# Mutating a minibinder against MgrA

The target was the HTH-type transcriptional regulator MgrA from Staphylococcus aureus.

Target sequence: SDQHNLKEQLCFSLYNAQRQVNRYYSNKVFKKYNLTYPQFLVLTILWDESPVNVKKVVTELALDTGTVSPLLKRMEQVDLIKRERSEVDQREVFIHLTDKSETIRPELSNASDKVASASSLSQDEVKELNRLLGKVIHAFDETKEK

Starting binder sequence: SSSEERRALFFRMMGYMGFILWMFGDDELDDLFMAFVRSGFDSEAAERLMDRLQEMIDKEEDPYVKRRLREARRLARLLSQ

Computed backbone of the complex, before any changes:
Amino acid sequence: SDQHNLKEQLCFSLYNAQRQVNRYYSNKVFKKYNLTYPQFLVLTILWDESPVNVKKVVTELALDTGTVSPLLKRMEQVDLIKRERSEVDQREVFIHLTDKSETIRPELSNASDKVASASSLSQDEVKELNRLLGKVIHAFDETKEK
Amino acid sequence: SSSEERRALFFRMMGYMGFILWMFGDDELDDLFMAFVRSGFDSEAAERLMDRLQEMIDKEEDPYVKRRLREARRLARLLSQ
Repeated sequence: SDQHNLKEQLCFSLYNAQRQVNRYYSNKVFKKYNLTYPQFLVLTILWDESPVNVKKVVTELALDTGTVSPLLKRMEQVDLIKRERSEVDQREVFIHLTDKSETIRPELSNASDKVASASSLSQDEVKELNRLLGKVIHAFDETKEK
Repeated sequence: SSSEERRALFFRMMGYMGFILWMFGDDELDDLFMAFVRSGFDSEAAERLMDRLQEMIDKEEDPYVKRRLREARRLARLLSQ
């Protein structure tokens, strides 16, 4: 009868934590540039290395292609990236930064550090939380061999 | 149990809403969902949430994203009955 918990609470806590982080980035950082959080994540990959194959974006973000395709299409429509099909292998698509995404790079390239600094967690707590989240992620990975 | 079934529907809905909110960054939609949850799945709160989801469904061209929007809307209806 009782409830609560939410063990529920693990799933809801993860949901709510992600929700709060997403709103923090939106309000403090992304609204100025009309970005969403996943668009920012794609840009961080490109700011580290550009151009990149779309497959690298899929792998780095741990997303399926069904999620990545509409994400990249929207980014291209607003000139954050350009997609280029390989002349050598037409199945490969490369993603390039644009002048627009290079212009916003200096302010946003370190935005993830701002979230860690804004949290109430110590450095040791961040490290331990990331370790524990890794265990949760691994336990539910459907591609894991059994 | 009806209560156990309702909890299962809610967790499924959280999965879909988590994806949608992450993809779009839509603070208004997030507020509508949390109001729906905090009200104990009130029918008026459900209607407002479902209306917003329907607007997004109508604009969405990608079938993968559209299906998830439709599932979230369907679960809101089921939870509110």

All structures and binding outcomes here were predicted by computation, not measured in a laboratory.

## Variant 1: D31E and D62E

In the starting binder, Asp31 on helix 2 formed a salt bridge with target Arg23, and loop residue Asp62 rested on target Pro70. Together, D31E and D62E left the binder about as sticky as before in the prediction, so the start remained the working design. Glu62 added a salt bridge to target Lys73, while Glu31 nearly lost touch with target Arg23. The gain and loss may have cancelled.

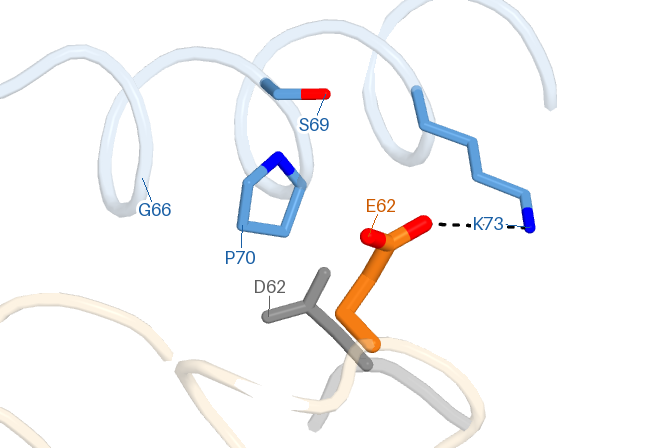
D62E beside target Pro70 and Lys73, with the old side chain gray, the new one orange and target residues blue. Only one of the repeated predictions is pictured each time, with dashes for its possible hydrogen bonds; only those that persist from model to model count as bonds in the text.

## Variant 2: M34K

Binder Met34, on helix 2, lay against target Arg19. With M34K in place, the binder was predicted to match the working design, and the mutation was set aside. Lys34 hydrogen-bonded to target Asn16 but brought a positive charge near target Arg23, possibly offsetting the new bond.

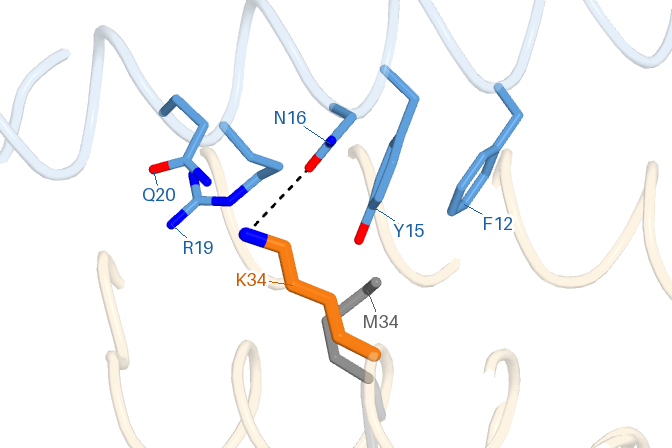
M34K with target Tyr15, Asn16 and Arg19.

## Variant 3: D30R and D62G

Binder Asp30, on helix 2, formed salt bridges with target Arg19 and Arg23, while binder Asp62 touched target Pro70. The computed effect of D30R with D62G was strongly unfavorable for binding, and both were dropped. No reliable pose emerged, so new contacts could not be assigned. Charge reversal beside two arginines plausibly turned attraction into repulsion, though glycine may also have loosened the loop.

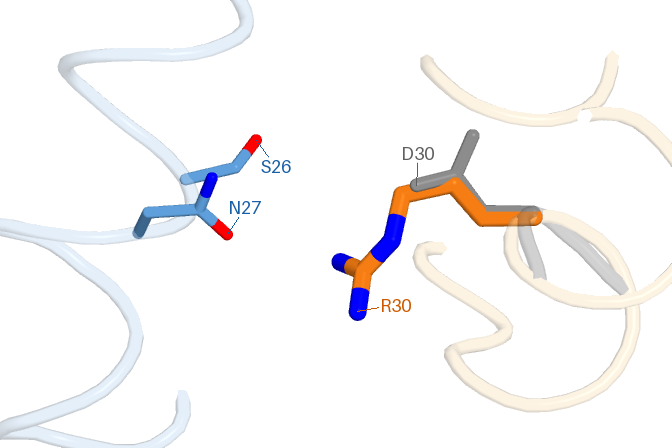
D30R with target Ser26 and Asn27, the old binder laid onto the new pose.

## Variant 4: D27G

Binder Asp27, on helix 2, met target Arg23 through packing and a backbone hydrogen bond. D27G rendered the modelled binder neither more nor less sticky and was not kept. Gly27 only grazed that arginine, while binder Arg7 gained a salt bridge to target Asp2. The aspartate may have contributed little, or the distant gain may have covered its loss.

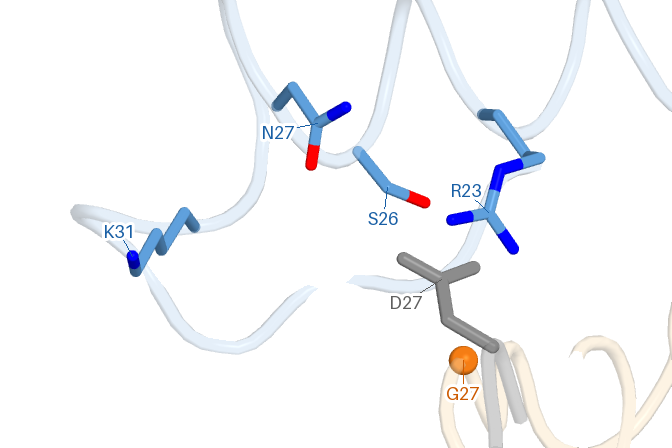
D27G with target Arg23, Ser26 and Asn27.

## Variant 5: F33Y

Binder Phe33, on helix 2, sat against target Tyr15. Carrying F33Y, the binder appeared level with the working design in predicted binding, so phenylalanine stayed. Tyr33 held the same contact, and its hydroxyl found no hydrogen-bonding partner on the target. The shared aromatic ring was probably what mattered.

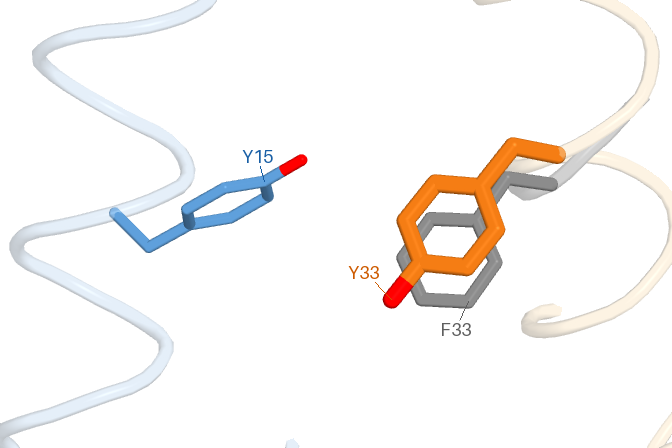
F33Y beside target Tyr15.

## Variant 6: M23F

Binder Met23, on helix 1, touched target Leu71. The predicted effect of M23F was favorable for binding, and it entered the working design. Phe23 reached target Pro70 and Arg74 as well as Leu71. A broad, rigid ring likely covered this patch better than flexible methionine, enough to outweigh a lost salt bridge between binder Glu60 and target Arg74.

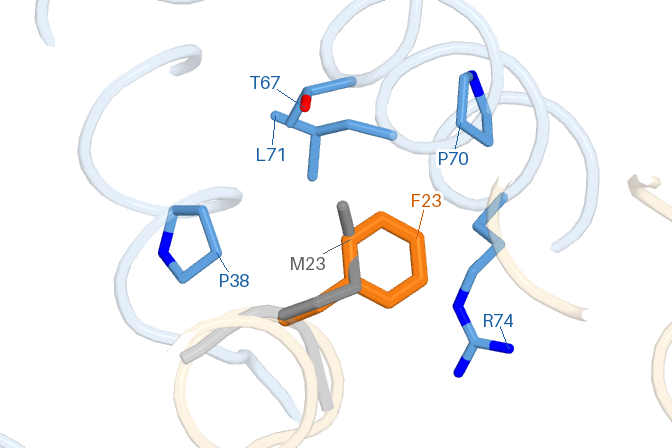
M23F with target Pro70, Leu71 and Arg74.

## Variant 7: G18F and W22F

On binder helix 1, Gly18 scarcely reached target Tyr15, and Trp22 contacted target Pro38, Leu63 and Thr67. G18F with W22F made no real difference to predicted stickiness, and neither was retained. Phe18 leaned on target Tyr15 and Gln18, while Phe22 met target Tyr37, Pro38, Leu41 and Leu63. The contacts did not explain why this wider packing brought no gain.

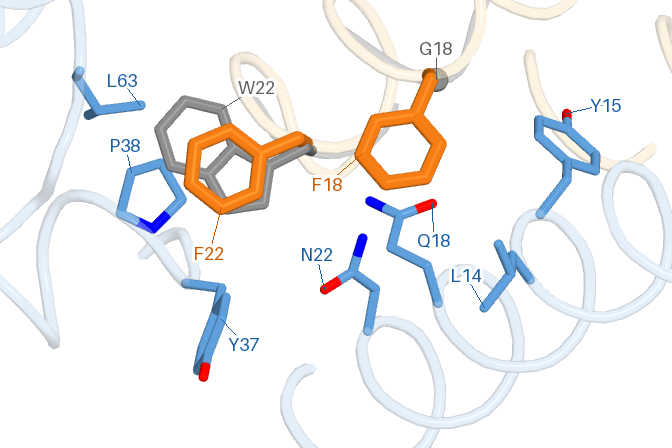
W22F and G18F with target Tyr15, Gln18, Tyr37, Pro38 and Leu63.

## Variant 8: F33V and Y64N

Binder Phe33 touched target Tyr15. Tyr64, on binder helix 4, lay over target Gly66 and Thr67 and hydrogen-bonded to target Asp64 and Thr67. With F33V and Y64N, the binder was predicted to underperform the working design, so both were discarded. Val33 hardly reached its former partner, and Asn64 kept only the Gly66 contact. Both replacements seemed too short, although their costs could not be separated.

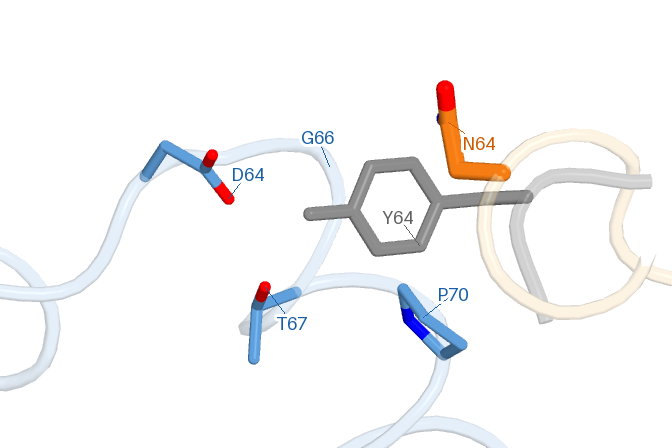
Y64N with target Asp64, Gly66 and Thr67.

## Variant 9: L21V and D31N

Leu21, on binder helix 1, only brushed target Tyr15, while binder Asp31 paired with target Arg23. L21V with D31N was computed to favor binding, and both were carried forward. Val21 made slight contact with target Asn22, and Asn31 replaced the salt bridge with a hydrogen bond. Binder Trp22 traded target Thr67 for Tyr37, and binder Asp27 gained a hydrogen bond to target Ser26. A small resettling of the helices may have helped, but neither mutation could be credited alone.

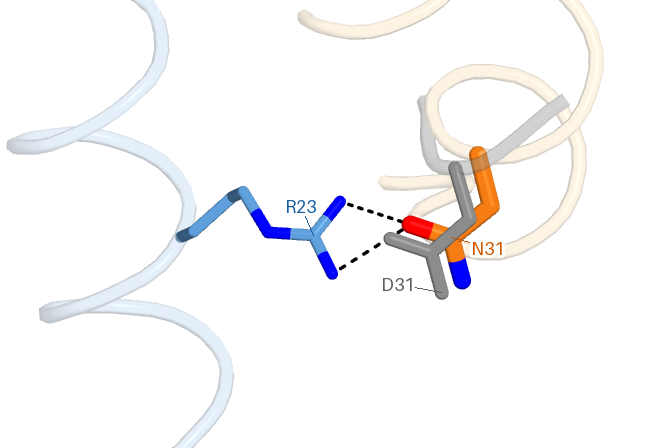
D31N beside target Arg23.

## Variant 10: G25Y

Gly25, in the loop between binder helices 1 and 2, skimmed target Ser26 and Thr36. G25Y rendered the binder less sticky in the model and was rejected. Tyr25 pressed against target Arg23 and Ser26 and hydrogen-bonded to target Asn27. Binder Asp27 gained a salt bridge to target Arg23 but lost its packing and hydrogen bonds. The ring may have displaced this neighbor, or the turn may have needed glycine's flexibility.

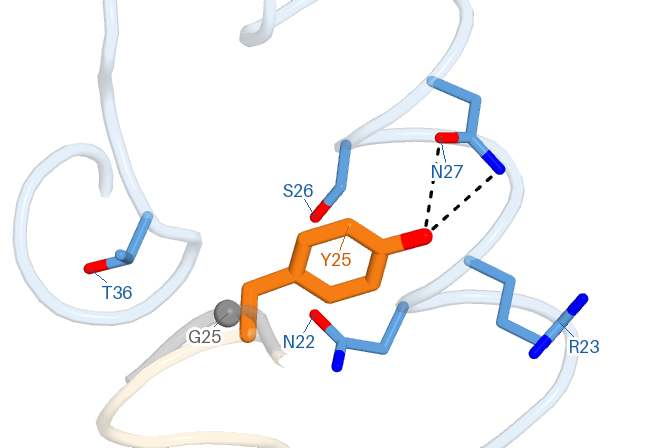
G25Y with target Arg23, Ser26 and Asn27.

## Variant 11: F11I and D27L

Phe11, on binder helix 1, touched target Glu8, and binder Asp27 made hydrogen bonds with target Arg23 and Ser26. With F11I and D27L in place, the binder was predicted to outbind the working design and replaced it. Ile11 had no stable target contact, Leu27 nestled against target Arg23 and Ser26, and binder Arg7 now lay against target Glu8. Leucine may have suited the nonpolar stem of the target arginine, though F11I could also have contributed.

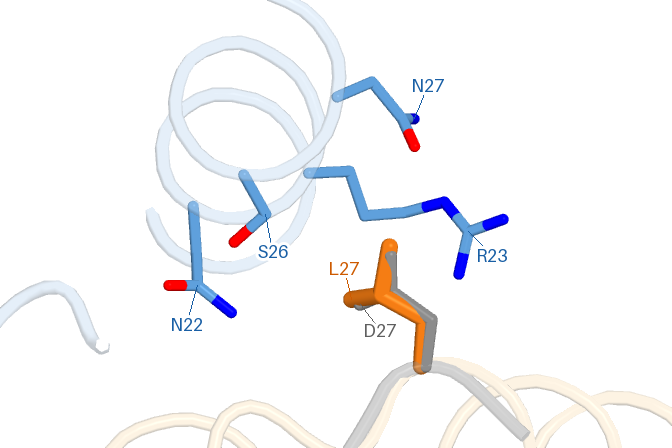
D27L with target Asn22, Arg23 and Ser26.

## Variant 12: W22T

Binder Trp22 covered target Tyr37, Pro38 and Leu63. The modelled effect of W22T was neutral for binding, and tryptophan stayed. Thr22 touched only target Asn22, while binder Tyr64 regained a hydrogen bond to target Thr67. Despite its many neighbors, the large ring apparently supplied little net benefit.

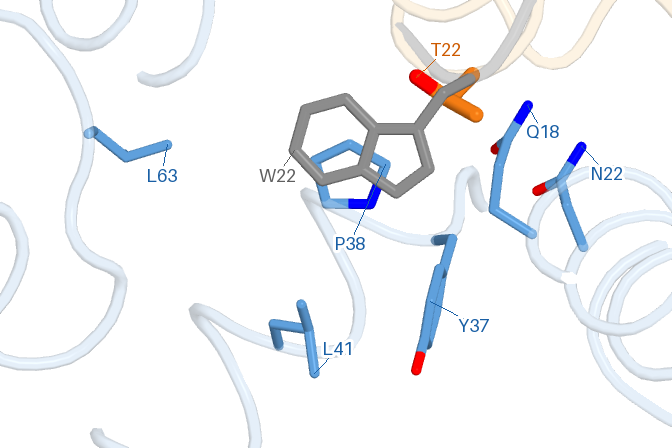
W22T with target Asn22, Tyr37, Pro38 and Leu63.

## Variant 13: L27F and E60Q

Binder Leu27 rested on target Arg23 and Ser26, and binder loop residue Glu60 only just reached target Arg74. L27F with E60Q lowered predicted stickiness, and the pair was dropped. Phe27 added contact with target Asn22, and Gln60 had no lasting partner. Binder Phe23 and Phe24 both came away from target Arg74, suggesting that the bulkier ring or the removed charge had shifted the interface.

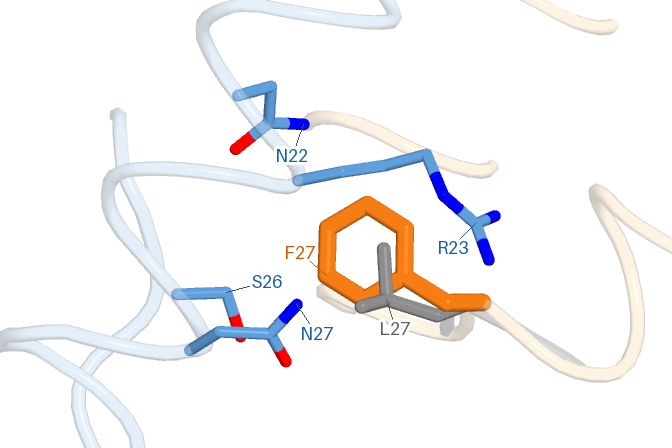
L27F with target Asn22, Arg23 and Ser26.

## Variant 14: M14W and N31Q

Met14, on binder helix 1, fitted among target Cys11, Phe12 and Tyr15, and binder Asn31 hydrogen-bonded to target Arg23. With M14W and N31Q, predicted binding fell far below that of the working design, and neither was kept. Trp14 gained a hydrogen bond to target Tyr15 but lost Cys11, and binder Phe10 left target Phe12. Gln31 lost the bond to target Arg23. Tryptophan was plausibly too bulky here, although its share of the loss was not isolated.

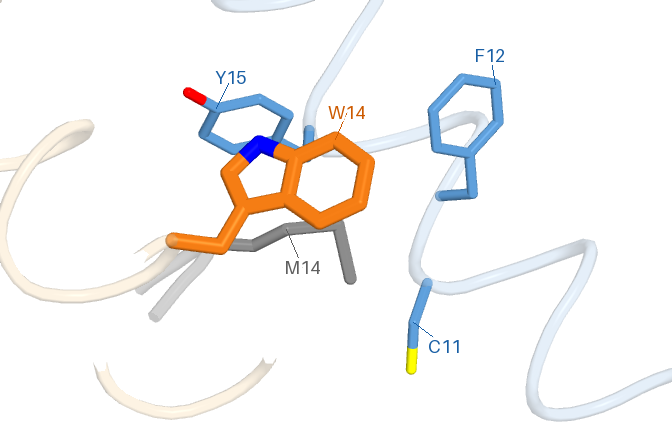
M14W with target Cys11, Phe12 and Tyr15.

## Variant 15: G18S and L27Y

Binder Gly18 lightly touched target Tyr15 and Gln18, while binder Leu27 lay against target Arg23 and Ser26. The expected effect of G18S with L27Y was unfavorable for binding, so the working design stood. Ser18 hydrogen-bonded to target Gln18, and Tyr27 to the backbone of target Asn22. However, binder Phe10 lost target Phe12, and binder Met14 lost target Cys11. The new polar bonds may not have repaid the lost nonpolar packing.

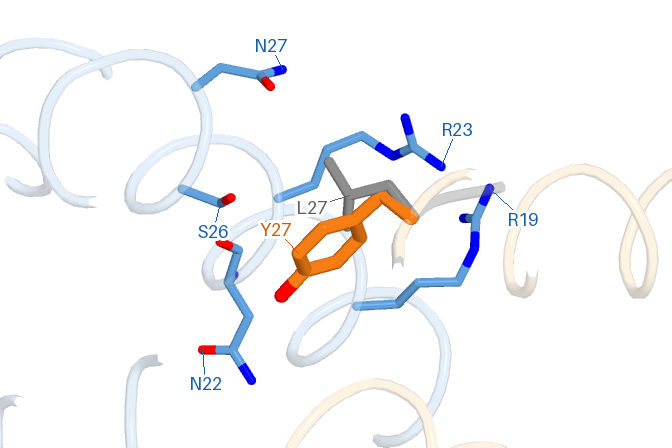
L27Y with target Asn22, Arg23 and Ser26.

## Variant 16: R7Q and F19H

On binder helix 1, Arg7 formed a salt bridge with target Glu8, and Phe19 touched target Thr67. R7Q with F19H left the modelled binder about equally sticky, and the pair was not adopted. Gln7 kept only faint contacts, whereas His19 stayed against the threonine and added a hydrogen bond to it. That bond may have balanced the lost salt bridge, or neither mattered much.

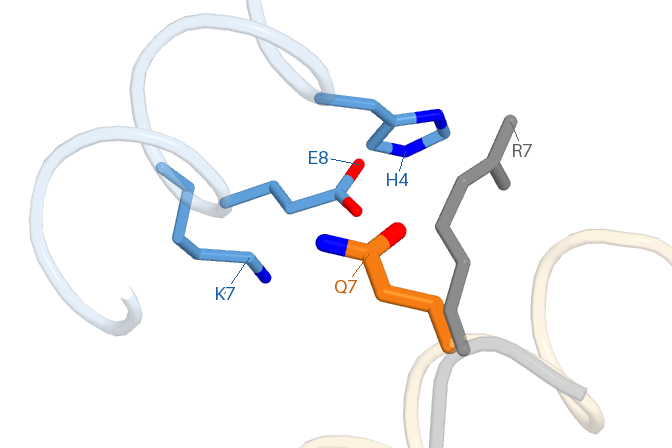
R7Q with target His4, Lys7 and Glu8.

## Variant 17: M14L and L27G

Binder Met14 contacted target Cys11, Phe12 and Tyr15, and binder Leu27 contacted target Arg23 and Ser26. With M14L and L27G in place, the binder was expected to trail the working design, and both were rejected. Leu14 kept methionine's partners, but Gly27 barely reached target Arg23. Lost packing at position 27 seemed the likelier cause, consistent with glycine having only matched aspartate earlier, though a cost from M14L remained possible.

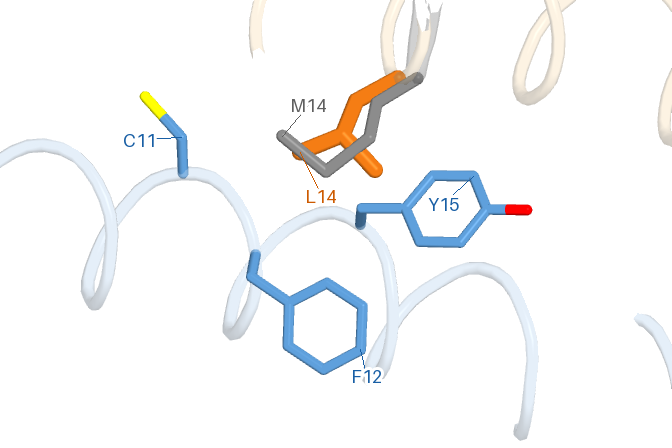
M14L with target Cys11, Phe12 and Tyr15.

## Variant 18: M34E

Binder Met34 still lay against target Arg19. M34E was computed to be neutral for binding and was not taken up. Glu34 formed a salt bridge with that arginine, while binder Phe10 and Met14 lost target Phe12 and Cys11, respectively. Since lysine had also been neutral, this position seemed largely indifferent to charge.

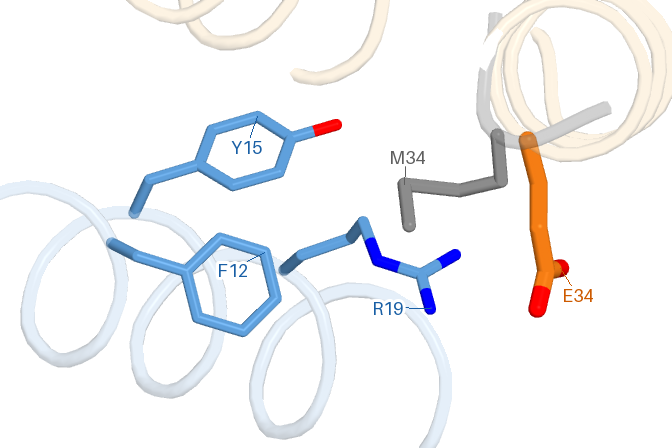
M34E with target Phe12, Tyr15 and Arg19.

## The final design

The best design was variant 11, carrying F11I, L21V, M23F, D27L and D31N. Its predicted binding was far better than that of the start, and its interface was modelled with confidence.

Final binder sequence: SSSEERRALFIRMMGYMGFIVWFFGDLELDNLFMAFVRSGFDSEAAERLMDRLQEMIDKEEDPYVKRRLREARRLARLLSQ

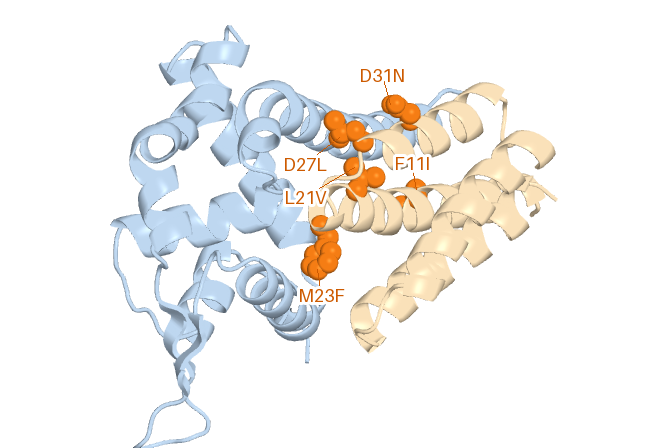
The whole final complex, with the target pale blue, the binder pale orange and side chains that differ from the start as orange spheres.

## What MgrA wanted from a binder

The predictions favored nonpolar side chains of fitting size. The clearest case was phenylalanine at binder position 23, against target Pro70, Leu71 and Arg74. At binder position 27, facing target Arg23 and Ser26, designs with leucine did better than those with aspartate, glycine or an aromatic ring, though each comparison included a second mutation.

The favored binder also kept Phe10, Met14 and an aromatic residue at 33 on the target's Cys11, Phe12 and Tyr15 patch, with binder Tyr64 over target Gly66. It met target Arg19 and Arg23 with an acidic Asp30, beside a hydrogen-bonding Asn31 that arrived together with Val21. Binder positions 7, 19, 22 and 34 tolerated the substitutions tried without improving.

The predictions disfavored tyrosine in place of binder Gly25, and shrinking binder Phe33 and Tyr64 together. The largest losses came with pairs that included a positive charge at binder position 30 or tryptophan at 14. An added hydrogen bond or salt bridge was often not enough to improve predicted binding, particularly when existing packing was lost.